# Tuning a nanobody against an Agrobacterium carrier domain

The starting design is a 118-residue nanobody aimed at a carrier domain-containing protein from Agrobacterium vitis.

Target: MTMCDEQAQAQAQAQAQAQALVRHLIAESTEGRVDGATIEDAQGLHEFGIDSLATVSLLVSLAEKTHVDLEDFLDDLETPRSVGELVSLAKTFMLSKPIDA

Starting nanobody: EVQLVESGGGLVQPGGSLRLSCAASGYTSSIAAYGWYRQAPGKGREFVAAILYSRYTDYADSVKGRFTISRDNSKNTVYLQMNSLRAEDTAVYYCAALSRGSGLKLYWGQGTQVTVSS

Backbone model:
């Protein structure tokens, strides 16, 4: 068991958790009209009726669910336009939290 | 509860400018983001601009470079500076606020009319 193996496992767990959380939040935003299991990373957020303020709502929800202070990320934040971009941001939040608590 | 009151609408010639204001009251400390939407007669409500806290901003493609959203936290007010106005910008403009209260809630103002006409 090496440090590289532990980091790879943490990355894979964060990726899986980020995907699950993002899909859940998108499905909630459609009030269940879309099954979260059918959501693909390549899909644009606009495909679910998610405009820019709704994207901000998802970001706020994401930060709350991951216990991240969203203000720490605002300087470099670009609006995610796709599911995959939102997943990447969620993963970043999940990996950034444990040390600065 | 959050209440929003828009002002600053009016009649302006093409190419002109207007500055809209939206004053927030109530539990304003719970507001994470503001947005502006607009609705032309016979059309659905269309996103215009958003600001998250005081710095992160985004715009509809149709208004980029012409409109600027900004926020004054000391006055609990959000602004929309609209430059190079076109006839297509004619609409009722609505302020929206995303509140984190007992769950994420979206609050709306009652709207202010912007008319761009010769």
């Amino acid at each position: 068991m090496t440090m590289c193996d532990e980091q790879a496992q943490a990355q894979a767990q964060a990726q899986a958790q980020a995907q699950a959380l993002v899909r859940h939040l998108i499905a909630e935003s459609t009030e269940g009209r879309v099954d979260g299991a059918t959501i693909e990373d390549a899909q644009g957020l606009h495909e679910f009726g998610i405009d820019s303020l709704a994207t901000v709502s998802l970001l706020v929800s994401l930060a709350e669910k991951t216990h991240v202070d969203l203000e720490d990320f605002l300087d470099d934040l670009e609006t995610p336009r796709s599911v995959g971009e939102l997943v990447s941001l969620a993963k970043t939040f999940m990996l950034s939290k444990p040390i600065d608590a | 509860e959050v209440q929003l009151v828009e002002s600053g609408g009016g009649l302006v010639q093409p190419g002109g400018s207007l500055r809209l204001s939206c004053a927030a009251s109530g539990y304003t400390s719970s507001i994470a983001a503001y947005g502006w939407y607009r609705q032309a007669p016979g059309k659905g409500r269309e996103f215009v601009a958003a600001i998250l806290y005081s710095r992160y901003t985004d715009y509809a493609d149709s208004v980029k470079g012409r409109f600027t959203i900004s926020r004054d936290n000391s006055k609990n007010t959000v602004y929309l500076q609209m430059n190079s106005l076109r006839a297509e910008d004619t609409a009722v403009y609505y302020c929206a606020a995303l509140s984190r209260g007992s769950g994420l809630k979206l609050y709306w103002g009652q709207g202010t009319q912007v008319t761009v006409s010769s």

Numbering runs sequentially along each chain, without an antibody scheme. The binder's CDR3 lies on the target helix bearing Val56, Ser57 and Val60, while CDR2 reaches target Leu74 and the loop from Asp75 to Thr79. In the binder's framework, Tyr37 hydrogen-bonds to target Asp51, and Phe47 packs alongside.

All structures and binding effects here come from computation, not laboratory measurement. Each round makes substitutions in the template, the best design so far.

## The CDR loops around target Val60 and Leu74

Round 1. If Ala32Val and Arg100Thr were made, would binding suffer?

Prediction: No, it would improve, and this becomes the template. Binder Ala32 only grazes target Val60, whereas the larger valine packs against target Leu74. Binder Thr100 keeps arginine's contact with Val60. The added hydrophobic packing may help, but neither substitution is tested alone.

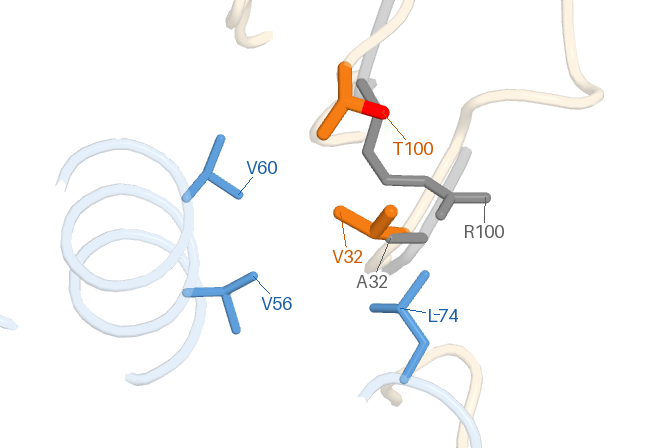
Ala32Val and Arg100Thr by target Val56, Val60 and Leu74, with old side chains gray, new ones orange and target residues blue. Dashes in these pictures mark polar contacts in a single prediction; the text follows the consensus of the predictions, so the two can differ.

Round 2. Do Val32Ser and Ser54His leave affinity intact?

Prediction: No, it drops sharply. Binder Ser32 gives up target Leu74. Binder Ser54 nestles against target residues 75 to 77 and hydrogen-bonds to the Leu77 backbone, while histidine finds no lasting contact. Either loss could be responsible.

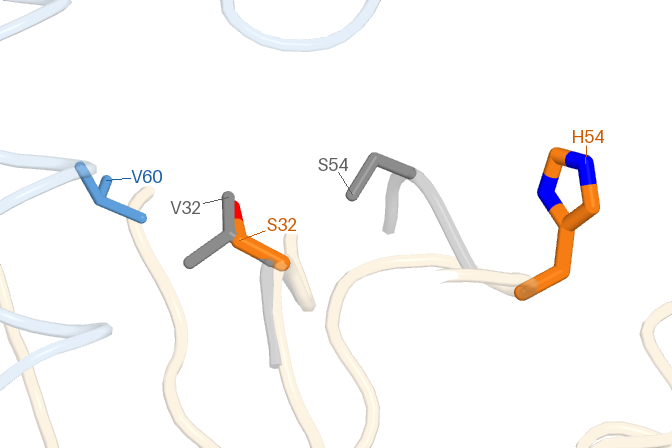
Val32Ser and Ser54His, with target Val60.

Round 3. Would Tyr56Met make the binder better?

Prediction: Probably not; it looks worse. Methionine keeps tyrosine's contacts with target Glu78 and Thr79 and adds Leu77. However, binder Val32 loses target Leu74 and binder Leu52 loses Leu77, so the cost may lie in the neighbouring packing.

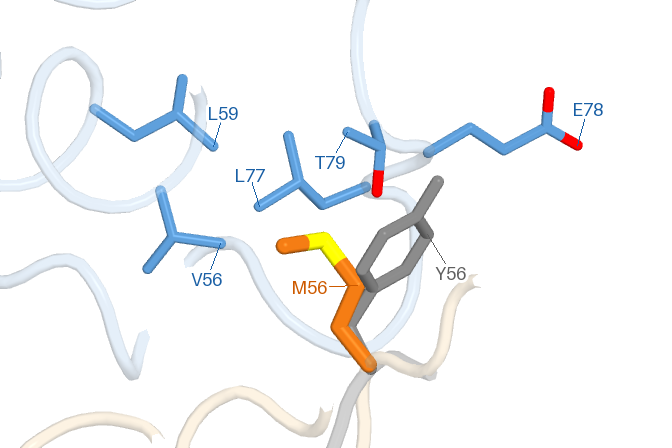
Tyr56Met beside target Leu77, Glu78 and Thr79.

Round 4. What do Leu98Ser and Thr100Ser mean for binding?

Prediction: Reduced binding. Binder Leu98 packs on target Val56 and Ser57; serine offers only a hydrogen bond to Ser57. Binder residue 100 leaves target Val60, and the pose shifts. The polar bond seems a poor trade for hydrophobic cover.

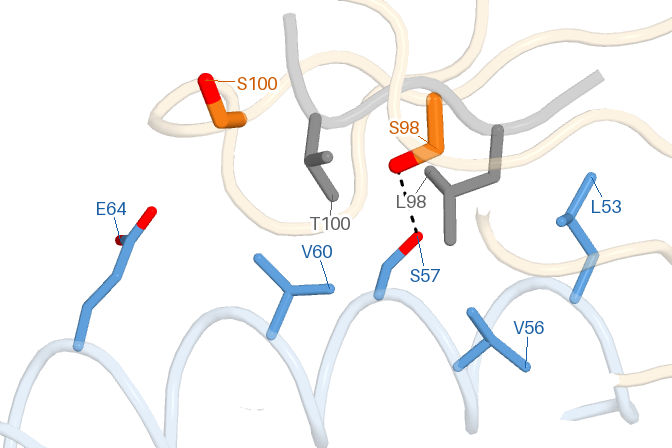
Leu98Ser and Thr100Ser near target Val56, Ser57, Val60 and Glu64.

Round 5. If Tyr56Thr were made, would binding suffer?

Prediction: Yes, badly. The binder's tyrosine rests on target Glu78 and Thr79, but threonine makes no stable contact. It is probably too short to reach the loop, which methionine still manages.

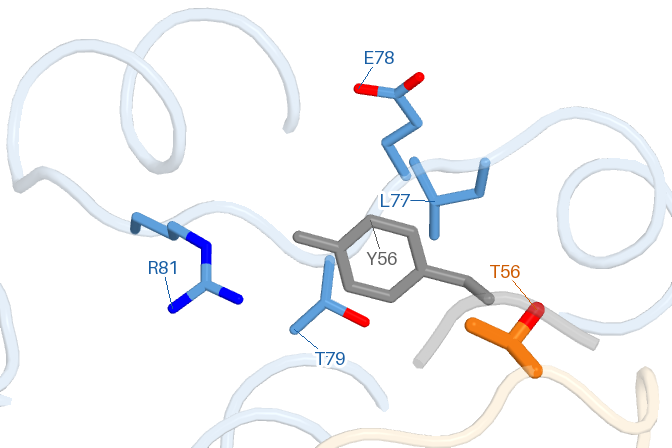
Tyr56Thr near target Glu78, Thr79 and Arg81.

## The target's Val56 helix and Leu77 loop

Round 6. Does Leu98Val leave affinity intact?

Prediction: It actually increases, making this the new template. Valine keeps target Val56 and Ser57 and adds Leu53, while binder Ala33 moves onto Val56. A compact, branched hydrophobe appears to fit this helix face better.

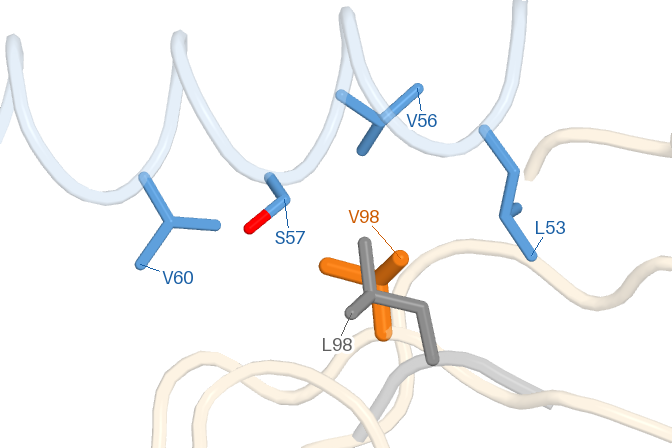
Leu98Val against target Leu53, Val56 and Ser57.

Round 7. Would Leu52His and Ser99Ala make the binder better?

Prediction: Probably not; it looks unchanged, so the template stays. Binder Leu52 touches target Val56 and residues 77 to 79. Histidine keeps Val56 and Thr79 and hydrogen-bonds to the latter, perhaps offsetting the lost packing. Binder residue 99 only brushes target Val60 either way.

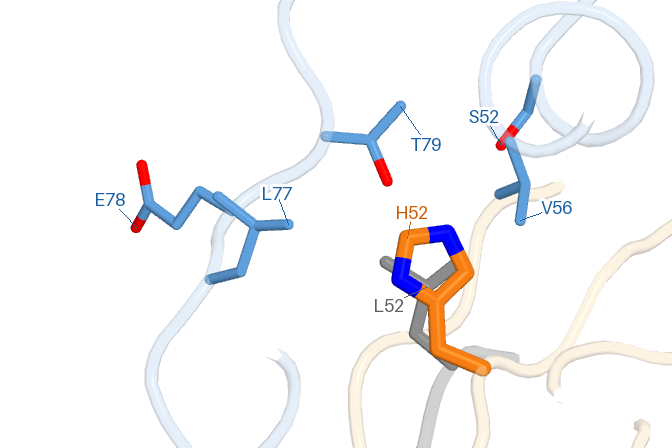
Leu52His near target Val56, Leu77 and Thr79.

Round 8. What does Ser54Asp mean for binding?

Prediction: Greatly reduced binding. Serine's packing on target Asp76 and Leu77 disappears, along with its backbone hydrogen bond. Aspartate cannot donate that bond and is probably repelled by the acidic loop.

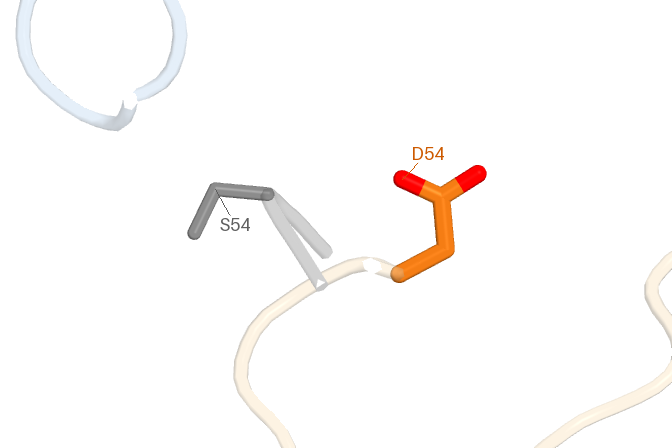
Ser54Asp, with no target residue close enough to draw.

Round 9. If Leu52Val and Val98Thr were made, would binding suffer?

Prediction: Yes, it would. The shorter binder Val52 keeps target Val56 but loses the loop. Binder Thr98, shaped like valine but more polar, loses target Leu53. Both thin the packing, and their effects cannot be separated.

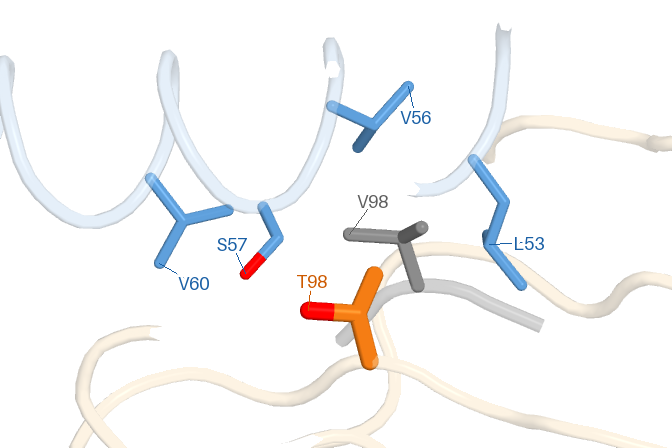
Val98Thr beside target Leu53, Val56 and Ser57.

Round 10. Do Ser29Glu and Leu52Tyr leave affinity intact?

Prediction: No, it drops. Binder residue 29 stays clear of the target in both forms. Binder Tyr52 retains only target Val56, and binder Ser54 loses its hydrogen bond, suggesting that the big ring fits poorly beside the loop.

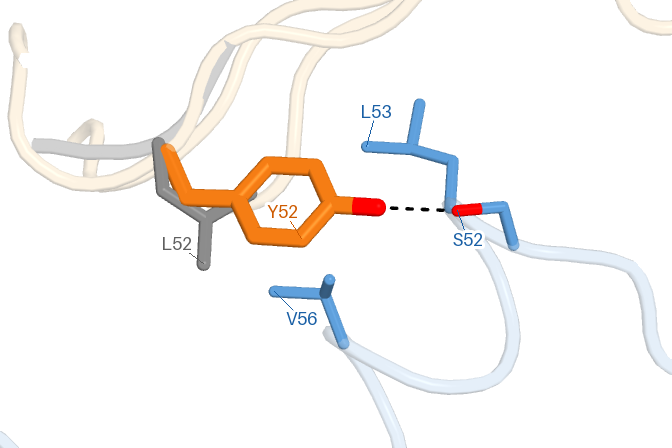
Leu52Tyr near target Ser52, Leu53 and Val56.

Round 11. Would Val98Lys and Ser99Val make the binder better?

Prediction: Probably not; it looks much worse. Binder Lys98 abandons target Leu53 and Val56 for Ser57 and Val60, binder Val99 makes no steady contact, and the pose moves. A long, charged side chain likely suits this hydrophobic patch poorly.

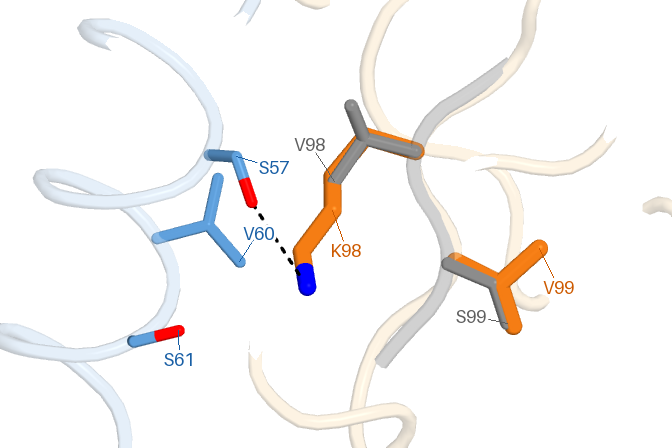
Val98Lys and Ser99Val near target Ser57, Val60 and Ser61.

## CDR2 around target Ser52 and Leu77

Round 12. What do Ser54Ala and Asp58Asn mean for binding?

Prediction: Greatly reduced binding, with no reliable pose to inspect. In the template, binder Ser54 hydrogen-bonds to the target's Leu77 backbone and binder Asp58 to target Ser52. Alanine lacks the hydroxyl and asparagine the charge; either could matter.

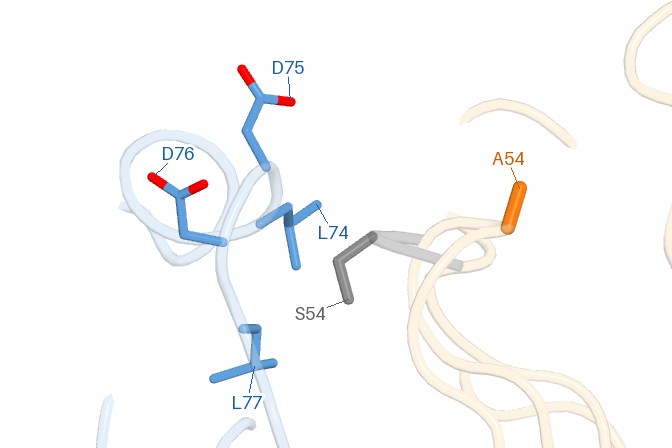
Ser54Ala laid onto the template's pose, by target Asp75, Asp76 and Leu77.

Round 13. If Ser29Pro and Asp58Ala were made, would binding suffer?

Prediction: Yes, severely, and again the placement is uncertain. Alanine cannot make binder Asp58's hydrogen bond to target Ser52. Binder Ser29 has no contact to lose, though proline could distort CDR1.

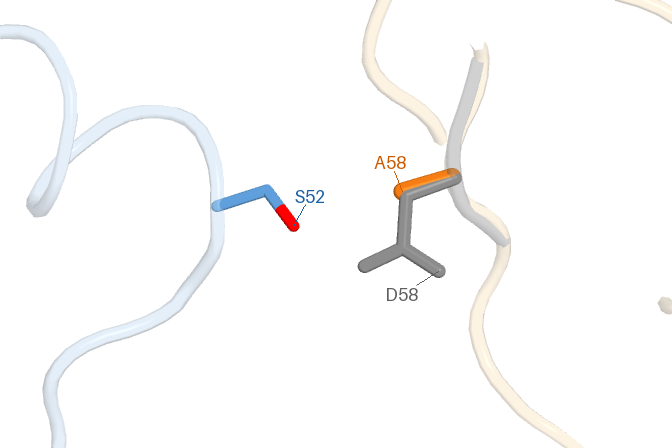
Asp58Ala laid onto the template's pose, by target Ser52.

Round 14. Do Tyr53Phe and Ala97Val leave affinity intact?

Prediction: Yes, it is intact. Binder Tyr53 touches target Leu74, and phenylalanine adds Val56, Leu59 and Leu77. Binder Leu52 meanwhile loses Leu77 and Glu78, possibly cancelling the gain. Binder residue 97 stays off the target.

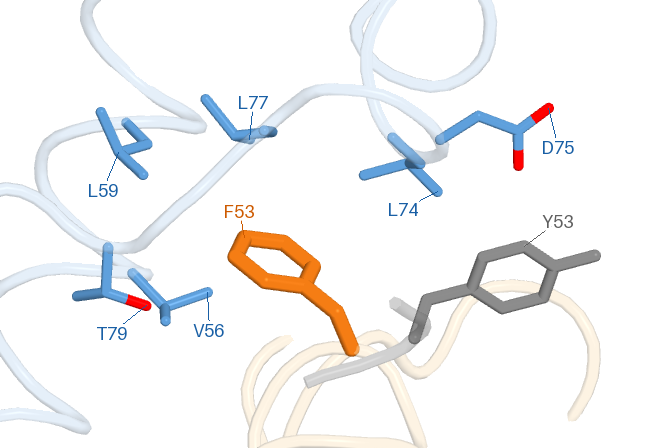
Tyr53Phe among target Val56, Leu59, Leu74 and Leu77.

Round 15. Would Tyr34Phe and Asp58Ser make the binder better?

Prediction: Probably not; it looks far worse, with no dependable pose. Binder Tyr34 merely skims target Leu53, while binder Asp58 bonds to target Ser52. Every Asp58 replacement fares this way, which implicates the carboxylate, although each comes with another substitution.

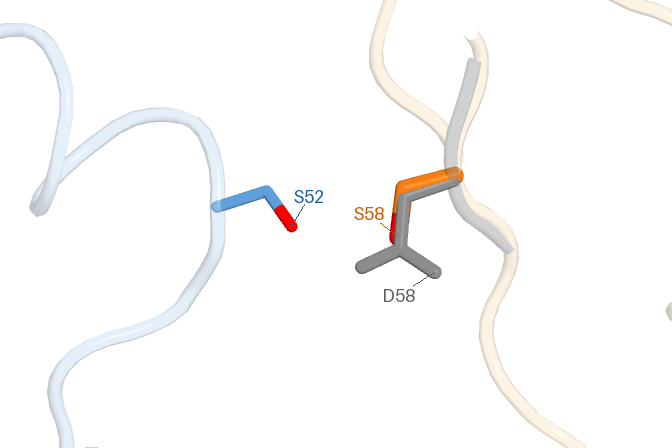
Asp58Ser laid onto the template's pose, by target Ser52.

## The interface rim and the aromatic residues

Round 16. What does Thr100Ser mean for binding?

Prediction: Essentially unaltered binding. Binder Thr100 only grazes target Val60 and Leu70 in this template, and serine still grazes Val60. The methyl seems dispensable, hinting that Leu98Ser caused the drop in round 4.

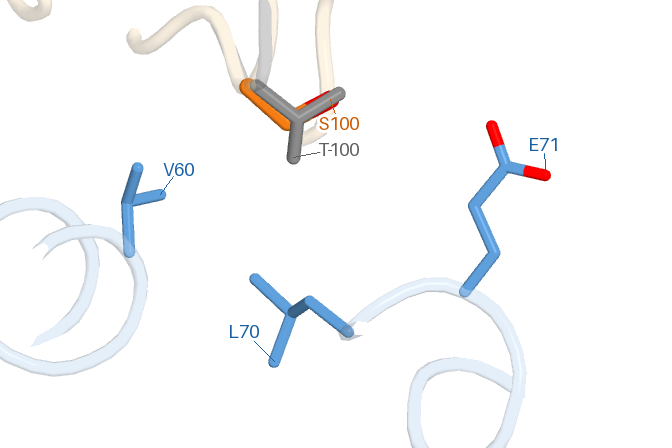
Thr100Ser near target Val60, Leu70 and Glu71.

Round 17. If Tyr53Phe and Thr100Ser were made, would binding suffer?

Prediction: No, it would hold steady. Binder Phe53 again spreads across target Val56, Leu59, Leu74 and Leu77 as binder Leu52 gives up Leu77, and binder Ser100 stays peripheral. The packing seems redistributed without net benefit.

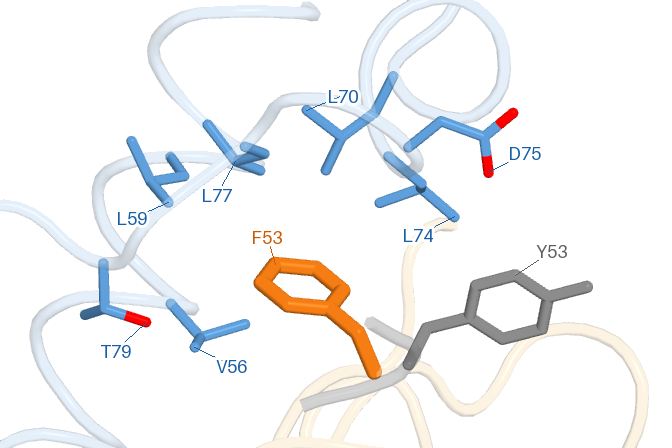
Tyr53Phe by target Val56, Leu59, Leu74 and Leu77.

Round 18. Do Tyr34Ile and Leu106Thr leave affinity intact?

Prediction: It actually increases, and this becomes the template. Binder residue 34 skims target Leu53 before and after, while binder residue 106 trades a faint touch on Leu53 for one on Ser57. These contacts do not explain the gain. It may be indirect, as binder Tyr53 takes over target Val56 and Leu77 from binder Leu52.

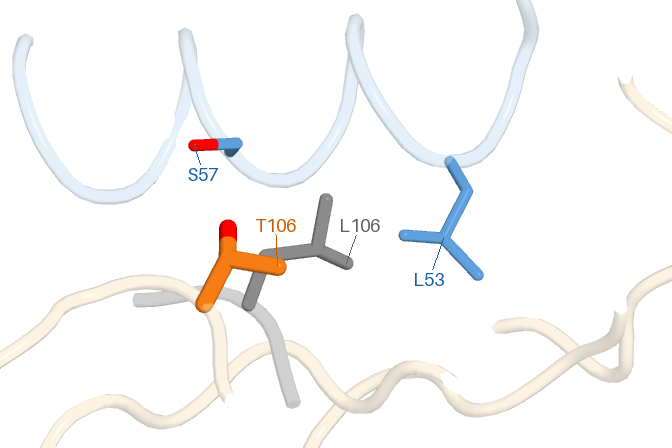
Leu106Thr near target Leu53 and Ser57.

Round 19. Would Tyr53Phe and Tyr56Met make the binder better?

Prediction: Probably not; it looks unchanged. Binder Phe53 loses tyrosine's hydrogen bond to target Thr79 but packs against it and Leu59. Binder Tyr56 now barely meets the loop, which may be why methionine, equally loose, is tolerated here unlike in round 3.

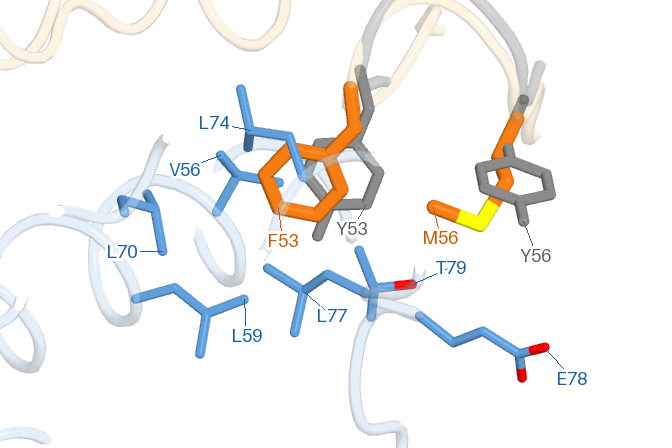
Tyr53Phe and Tyr56Met near target Leu59, Leu77 and Thr79.

## What this target wants

The best design comes from round 18 and carries Ala32Val, Tyr34Ile, Leu98Val, Arg100Thr and Leu106Thr. It is predicted to bind far better than the start, with a confidently modelled interface.

Final nanobody: EVQLVESGGGLVQPGGSLRLSCAASGYTSSIVAIGWYRQAPGKGREFVAAILYSRYTDYADSVKGRFTISRDNSKNTVYLQMNSLRAEDTAVYYCAAVSTGSGLKTYWGQGTQVTVSS

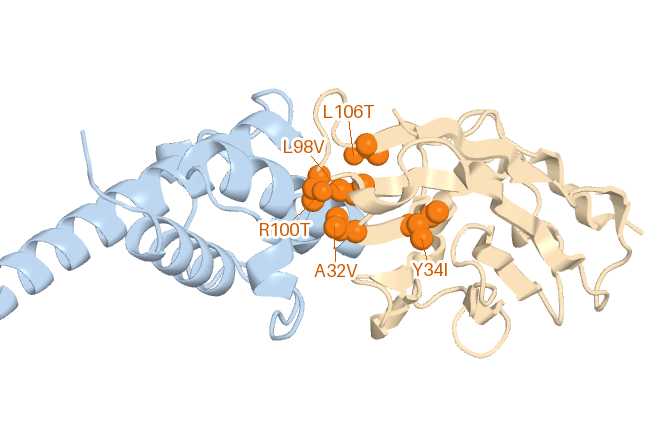
The final complex, with the target pale blue, the binder pale orange and substituted side chains as orange spheres.

The predictions favor hydrophobic cover for target Leu53, Val56 and Leu74: compact valines at binder positions 32 and 98, and tyrosine or phenylalanine at 53. Binder position 52 accommodates leucine or histidine, while variants with valine or tyrosine score worse. Ile34 and Thr106 are favored as a pair, and position 100 accepts threonine or serine.

Polar contacts surround this core in the final model. Binder Tyr37 and Asp58 hydrogen-bond to target Asp51 and Ser52, respectively, and binder Arg55 and Lys105 form salt bridges with target Asp75 and Glu64. Of these binder residues, only Asp58 is varied, and the predictions favor keeping it.

They also favor keeping binder Ser54, even though it is not among the final model's contacts. They argue against an acid at binder position 54, a short side chain at 56, and polar or charged residues at 98.